Designing a minibinder for a peptidyl-prolyl cis-trans isomerase

Target peptidyl-prolyl cis-trans isomerase: MSQPIAADSSVLFHFAIKLEDGSVADSTALQGKPARLRMGDGSLTSSFEQCLLGLREGESKSFTLAPEEAFGLSNPDNIYHLDRAKFGADVEPKVGTIILFDQPNGSELPGIIRAVAGMSVTVDFNHPLAGHTVTFEVEILGVDDEEAVH

Starting minibinder: RRRIVRRYRISSDGGYSFRVEETEIVFDDDDGNHRIRLIDIEPAGGADSPEAERILDLIRRRILLREQYFSRYRSSVAEVIRAFFPDFVVEEQ

The two are predicted to dock like this:
């Protein structure tokens, strides 16, 4: 009998994150391979990890998560007003432009332009799924399966 | 200040086409050297429709999401299109 997912389990699984209109925001099936994570490693928020707890190899399940449980609410503190001059006179920032700022740790901070008014460019750095209810679908392929056979 | 621009198209068999412009800006200020990337995607040619806008929104969302969940890599727009929108072909200009 397979072991249930516990707080320290290694999990191999497929998932999909869908919006209310049925569109797929993210999916392992589109990438052609399953995901592997260790519970508690920070790959998923605690709400998503709680969905996995107690599931066993071979189980499929679907969870509906309100924004507070998923990617959070939109936060106006994550909306910034940048000086258009920062881009130079030869660049025309537009509504819908995606902006990626280098961070000191080597990552990029992504945002999207929501408005341009004169020399002010409004950039939204909220998670793209903030404020959305999502459906988290999972199919568990293995639990602690790197240990070969029990 | 340095500015690098790449322009290309992505097209699907369903007749949807988009112009892509990627701009990289490298500059220095009192806090050091900085890099900003801009990604513009717009409908191209005759098919201005609600469906084209929905596809555009999905593409933008997927680009933004790669930086949030699986962003161990700085993937180009072309790499995102090939991975998640296989019905689209990237056409170099």
């Amino acid at each position: 009998m397979s072991q249930p997912i516990a707080a320290d389990s290694s999990v191999l699984f497929h998932f999909a994150i869908k919006l209310e209109d049925g569109s797929v925001a993210d999916s392992t099936a589109l990438q052609g391979k399953p995901a592997r994570l260790r519970m508690g490693d920070g790959s998923l928020t605690s709400s998503f990890e709680q969905c996995l707890l107690g599931l066993r190899e071979g189980e499929s399940k679907s969870f509906t998560l309100a924004p507070e449980e998923a990617f959070g609410l939109s936060n106006p503190d994550n909306i910034y007003h940048l000086d258009r001059a920062k881009f130079g006179a030869d660049v025309e920032p537009k509504v819908g432009t995606i902006i990626l700022f280098d961070q000191p740790n080597g990552s990029e901070l992504p945002g999207i332009i929501r408005a341009v008014a004169g020399m002010s460019v409004t950039v939204d750095f909220n998670h793209p799924l903030a404020g959305h209810t999502v459906t988290f679908e999972v199919e568990i392929l293995g639990v602690d399966d790197e240990e070969a056979v029990h | 200040r340095r500015r690098i621009v790449r322009r290309y198209r992505i097209s699907s068999d369903g007749g949807y086409s988009f112009r892509v412009e990627e701009t990289e800006i490298v500059f220095d200020d009192d806090d050091g050297n900085h890099r900003i990337r801009l990604i513009d995607i717009e409908p191209a040619g005759g098919a201005d429709s609600p469906e084209a806008e929905r596809i555009l929104d999905l593409i933008r969302r997927r680009i933004l999401l790669r930086e949030q969940y699986f962003s161990r890599y700085r993937s180009s727009v072309a790499e995102v299109i090939r991975a998640f929108f296989p019905d689209f072909v990237v056409e170099e200009q």

All structures and binding outcomes here were computed, not measured.

Step 1 introduced R35L and R74K into the starting design, the initial baseline. Both arginines touched target D102 and E108, forming salt bridges. What the mutations produced was essentially unaltered predicted binding, so the baseline stayed. The bridges vanished, but L35 kept its backbone hydrogen bond with target D102, suggesting that backbone pairing mattered more than charge here.

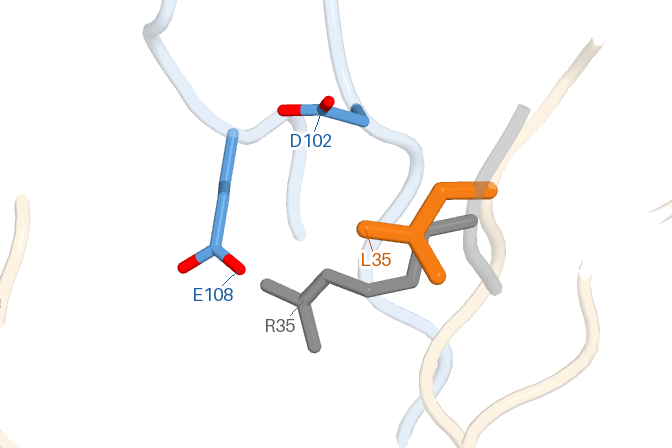
R35L near target D102 and E108, with the old side chain gray, the new one orange and target residues blue. These views use one predicted model apiece and draw its polar contacts as dashes; a bond that most other predictions lack is treated as absent in the text.

Step 2 combined R37H, L58E, R60K and F70Y. On the target, R37 had paired with the L100 backbone and bridged to E108, L58 grazed S23, R60 hydrogen-bonded to G96, and F70 touched F15. When these mutations were introduced, the modelled complex was about as tight, and they were set aside. H37 and K60 preserved their hydrogen bonds, while the lost contacts with target E108 and F15 seemed dispensable.

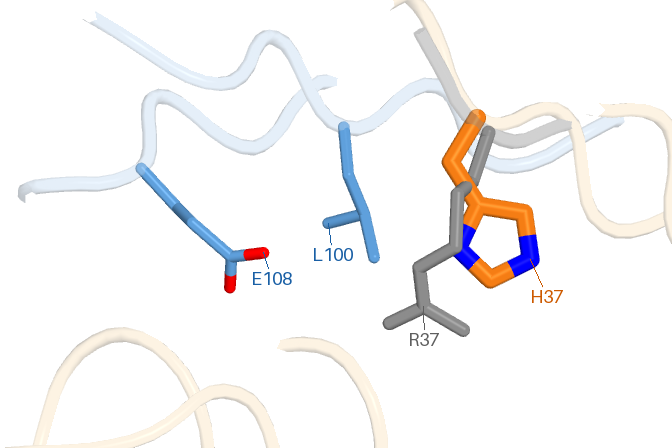
R37H beside target L100 and E108.

Step 3 tried R1N and D40N. R1 had engaged target F87 and D90, and D40 hydrogen-bonded to target T97. The pair appeared inconsequential for predicted binding and was not kept. N1 let go of the target, but N40 retained its hydrogen bond, which an amide can supply without a charge.

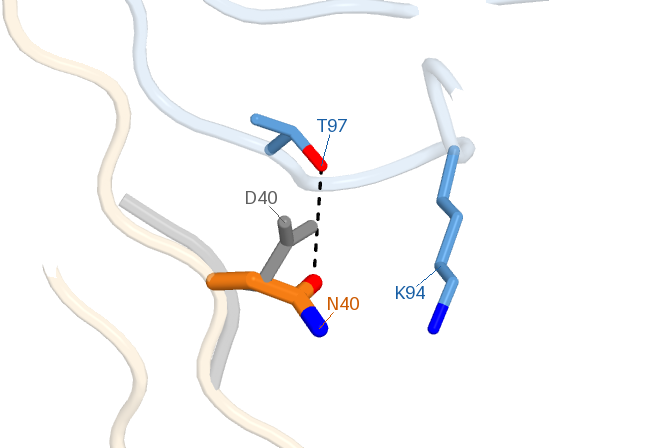
D40N beside target K94 and T97.

Step 4 made R3F, I36L, R60H and Y69H. The old residues had contacted, respectively, target D90, F101, G96 with I98, and F15. By the model's reckoning, the variant bound more weakly than the baseline and was dropped. H69 hydrogen-bonded to target S43, but F3 could not bridge to target D90, H60 lost target G96, and binder L38 left target I99. No single mutation could be blamed.

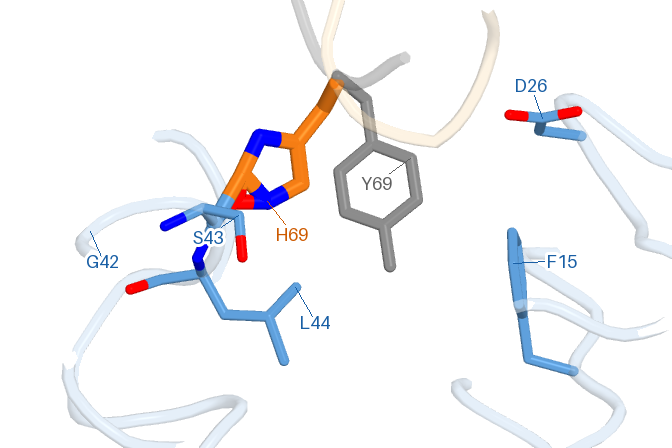
Y69H among target F15, D26, G42, S43 and L44.

Step 5 paired R1M with F84Y. R1 had reached target F87 and D90, while F84 rested on target L30 and Q31. The predicted result was virtually unchanged binding, leaving the baseline in place. Y84 kept only target Q31, and M1 made no lasting contact, again implying that R1 contributed little.

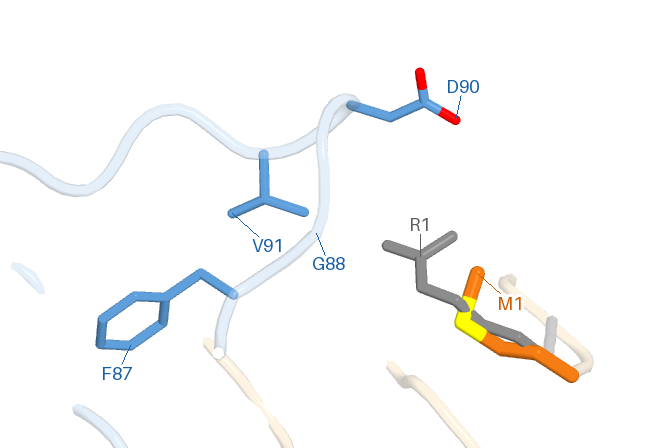
R1M near target F87, G88, D90 and V91.

Step 6 tested I36V and I63L, where the isoleucines had lain against target F101 and I98, respectively. With both introduced, the computed complex was no different in strength, and neither was retained. Each replacement kept its partner, so these hydrophobic contacts seemed tolerant of small changes in shape.

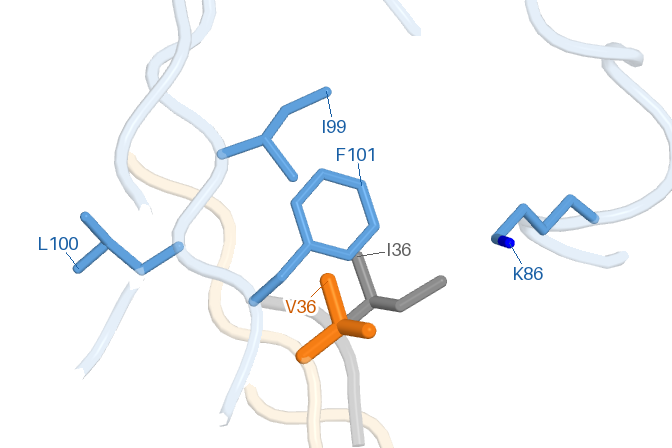
I36V among target K86, I99, L100 and F101.

Step 7 brought together R1F, R37D, R60Y and Y69V. The original residues had touched target F87 and D90, L100 and E108, G96 and I98, and F15, in that order. The set appeared severely detrimental to predicted binding and was discarded. D37 put a negative charge beside target E108, plausibly causing repulsion that the tolerated histidine had avoided. Y60 also lost target G96 and V69 left target F15, so the cause remained uncertain.

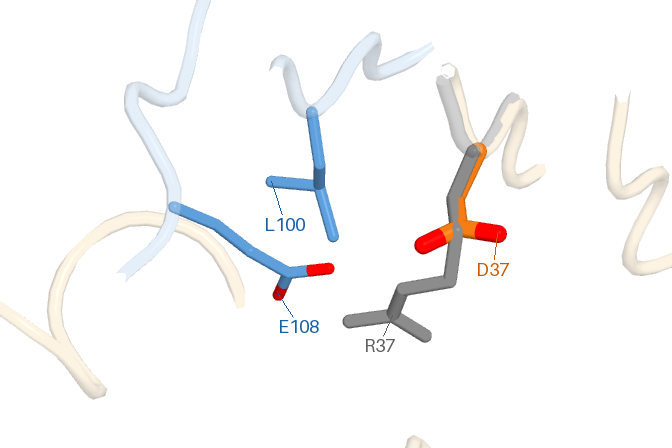
R37D beside target L100 and E108.

Step 8 made R3T, I25Y, L38G and I63E. R3 had bridged to target D90, I25 touched target F87, L38 nestled among target F87, T97 and I99, and I63 met target I98. The model rated this variant a weaker binder, and the baseline stood. The binder shifted position, with G38 only brushing target I98. Removing the leucine side chain and placing charged E63 against nonpolar target I98 were both plausible costs.

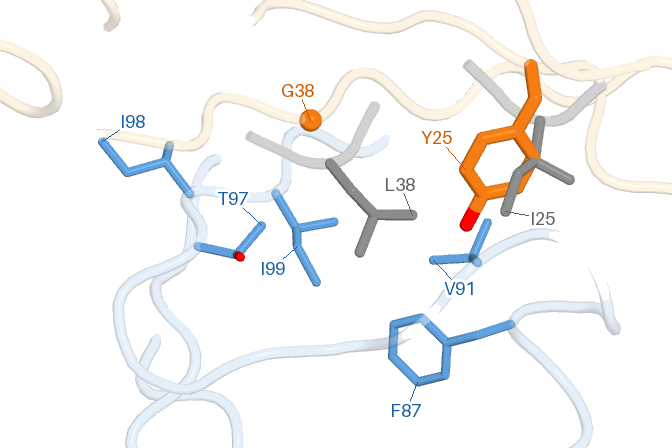
L38G and I25Y near target F87, V91, T97, I98 and I99.

Step 9 combined I39F and R60Y. Both old residues had leaned on target I98, with I39 also pairing with its backbone and R60 bonding to target G96. What followed was much weaker predicted binding, and the pair was rejected. F39 gained target L100, while Y60 again lost target G96. Crowding by rings around target I98 was one possible explanation, though the contacts alone did not establish it.

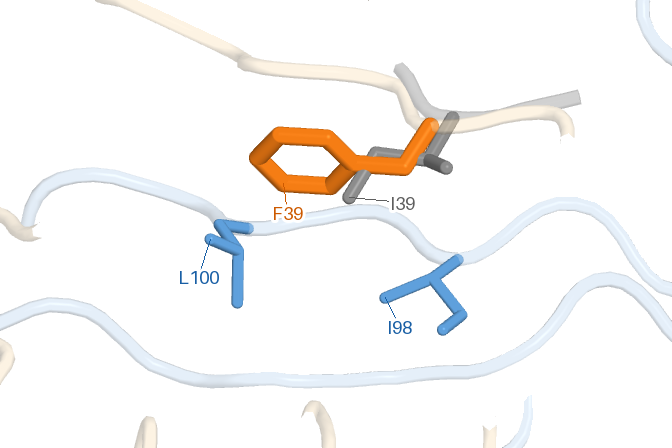
I39F beside target I98 and L100.

Step 10 introduced R37K, I39V, D40E and F70Y. These positions had contacted target L100 and E108, I98, T97, and F15, respectively. With the mutations in place, the modelled complex was comparably tight, so the baseline remained. K37 and V39 gave up side-chain contacts but kept their backbone hydrogen bonds, and E40 switched to a salt bridge with target K94. Preserved strand pairing may have cushioned the losses.

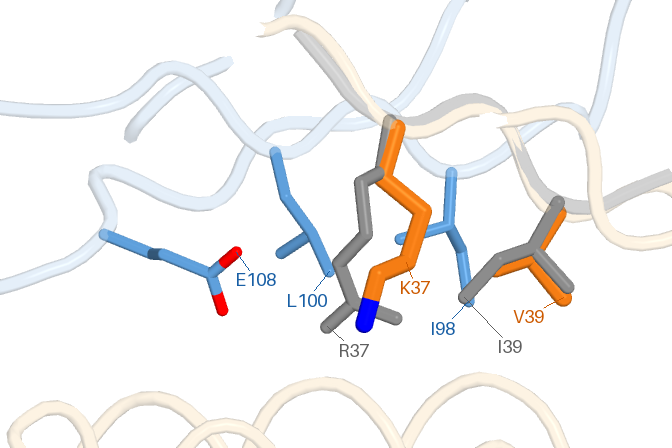
R37K and I39V beside target I98, L100 and E108.

Step 11 tried T23I, H34T, I36M and R60I. T23 and H34 had no consistent partners, I36 touched target F101, and R60 touched target G96 and I98. The set appeared neutral for predicted binding and was not adopted. I23 reached target V91, and M36 spread across target F87, I99 and F101. I60 lost the hydrogen bond to target G96, suggesting that this loss alone had not explained the histidine and tyrosine variants.

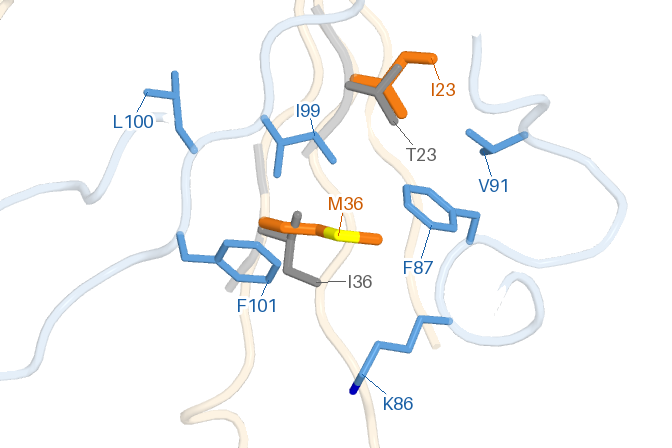
I36M and T23I among target K86, F87, V91, I99, L100 and F101.

Step 12 made R3N, E42D, R66W and F70M. R3 and E42 had formed salt bridges with target D90 and K94, R66 skimmed target L100, and F70 met target F15. By the model's reckoning, the variant was a far weaker binder, and it was abandoned. It could not be placed reliably on the target, so there were no contacts to explain the decline.

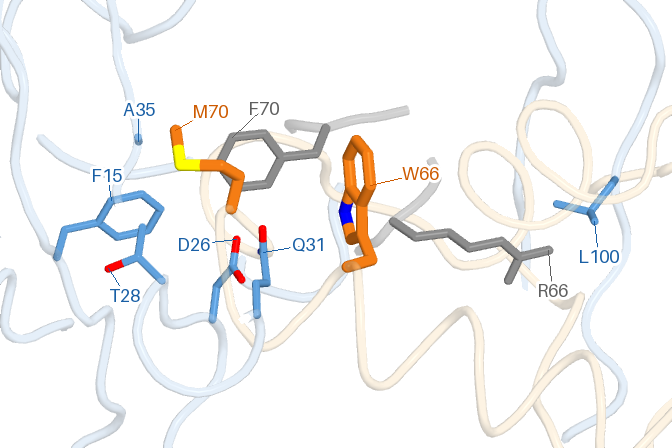
F70M and R66W, laid onto the baseline's pose, with target F15, D26, T28, Q31, A35 and L100.

Step 13 paired Q68F with R72E. Q68 had rested against target H127, while R72 had no regular contact. What the pair produced was tighter predicted binding, and it became the new baseline. F68 contacted target P110, H127 and P128, whereas E72 stayed clear. An aromatic ring suits proline and histidine surfaces, making F68 the likelier contributor, although it was not tested alone.

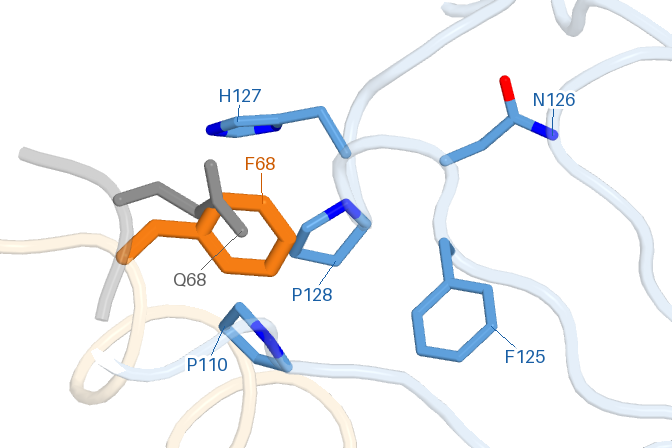
Q68F among target P110, F125, N126, H127 and P128.

Step 14 added R35F, I36M, S71A and V77I. In the new baseline, R35 engaged target D102 and E108, I36 touched target I99 and F101, and S71 and V77 had no stable partners. When these were introduced, the modelled complex was tighter, and all were carried forward. F35 kept the backbone pairing without the salt bridge, and M36 contacted target F87 and F101. Better nonpolar packing may have helped, but I36M had brought no evident gain in step 11, and credit could not be assigned.

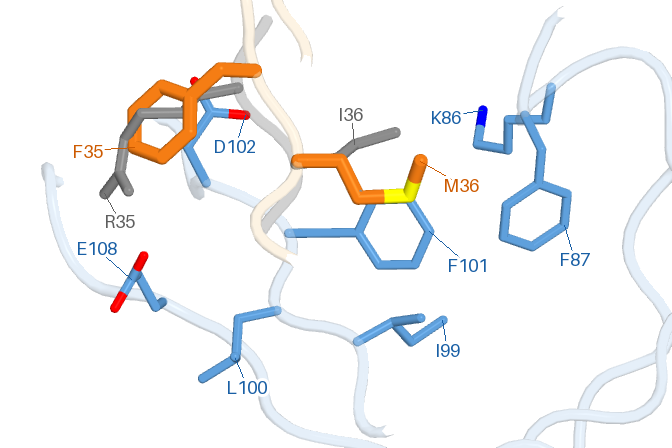
I36M and R35F near target K86, F87, I99, L100, F101, D102 and E108.

Step 15 tested E67A and E91Q. E67 had lain against target L100 and P110, close to the like-charged target E108, while E91 made no persistent contact. The pair appeared detrimental to predicted binding and was not kept. A67 retained target P110 but lost target L100. The lost packing may have outweighed any relief from repulsion, though E91Q could also have contributed.

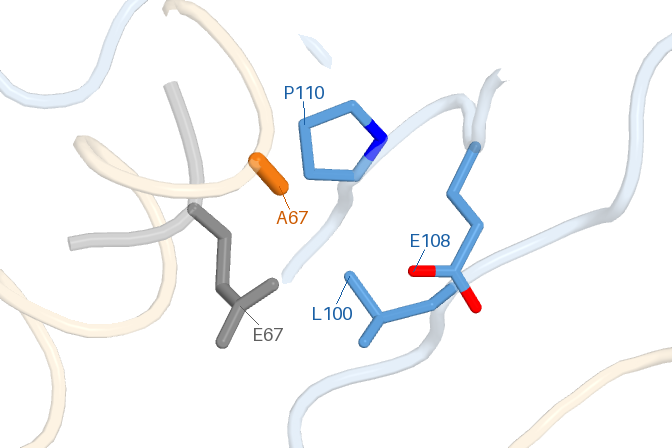
E67A beside target L100, E108 and P110.

The best design came from step 14 and was predicted to bind far better than the start. It carried R35F, I36M, Q68F, S71A, R72E and V77I.

Final minibinder: RRRIVRRYRISSDGGYSFRVEETEIVFDDDDGNHFMRLIDIEPAGGADSPEAERILDLIRRRILLREFYFAEYRSSIAEVIRAFFPDFVVEEQ

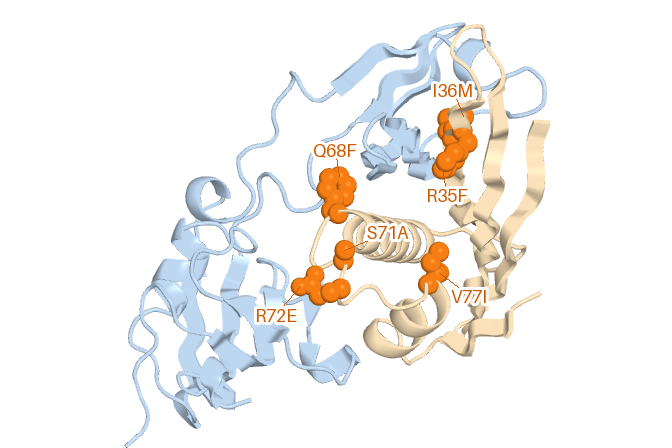
The final complex, with the target pale blue, the binder pale orange and side chains that differ from the start as orange spheres.

For this target, the predictions favored a binder strand whose residues 35, 37 and 39 paired with the backbone of target D102, L100 and I98. Nonpolar side chains at binder positions 36 and 38 covered target F87, V91, I99 and F101, while position 40 tolerated acids or an amide. On the binder helix, the favored arrangement had aliphatic residues at 63 to 65 over target I98, I112, P128 and L129, a side chain at 67 long enough to reach target L100, and an aromatic ring at 68 against target P110, H127 and P128. Salt bridges from binder positions 1, 3, 35, 37 and 74 seemed expendable.

The predictions disfavored variants with an acid at binder position 37 or 63, glycine at 38, phenylalanine at 39, histidine or tyrosine at 60, or alanine at 67. Each came with other mutations, so these remain cautions rather than isolated effects.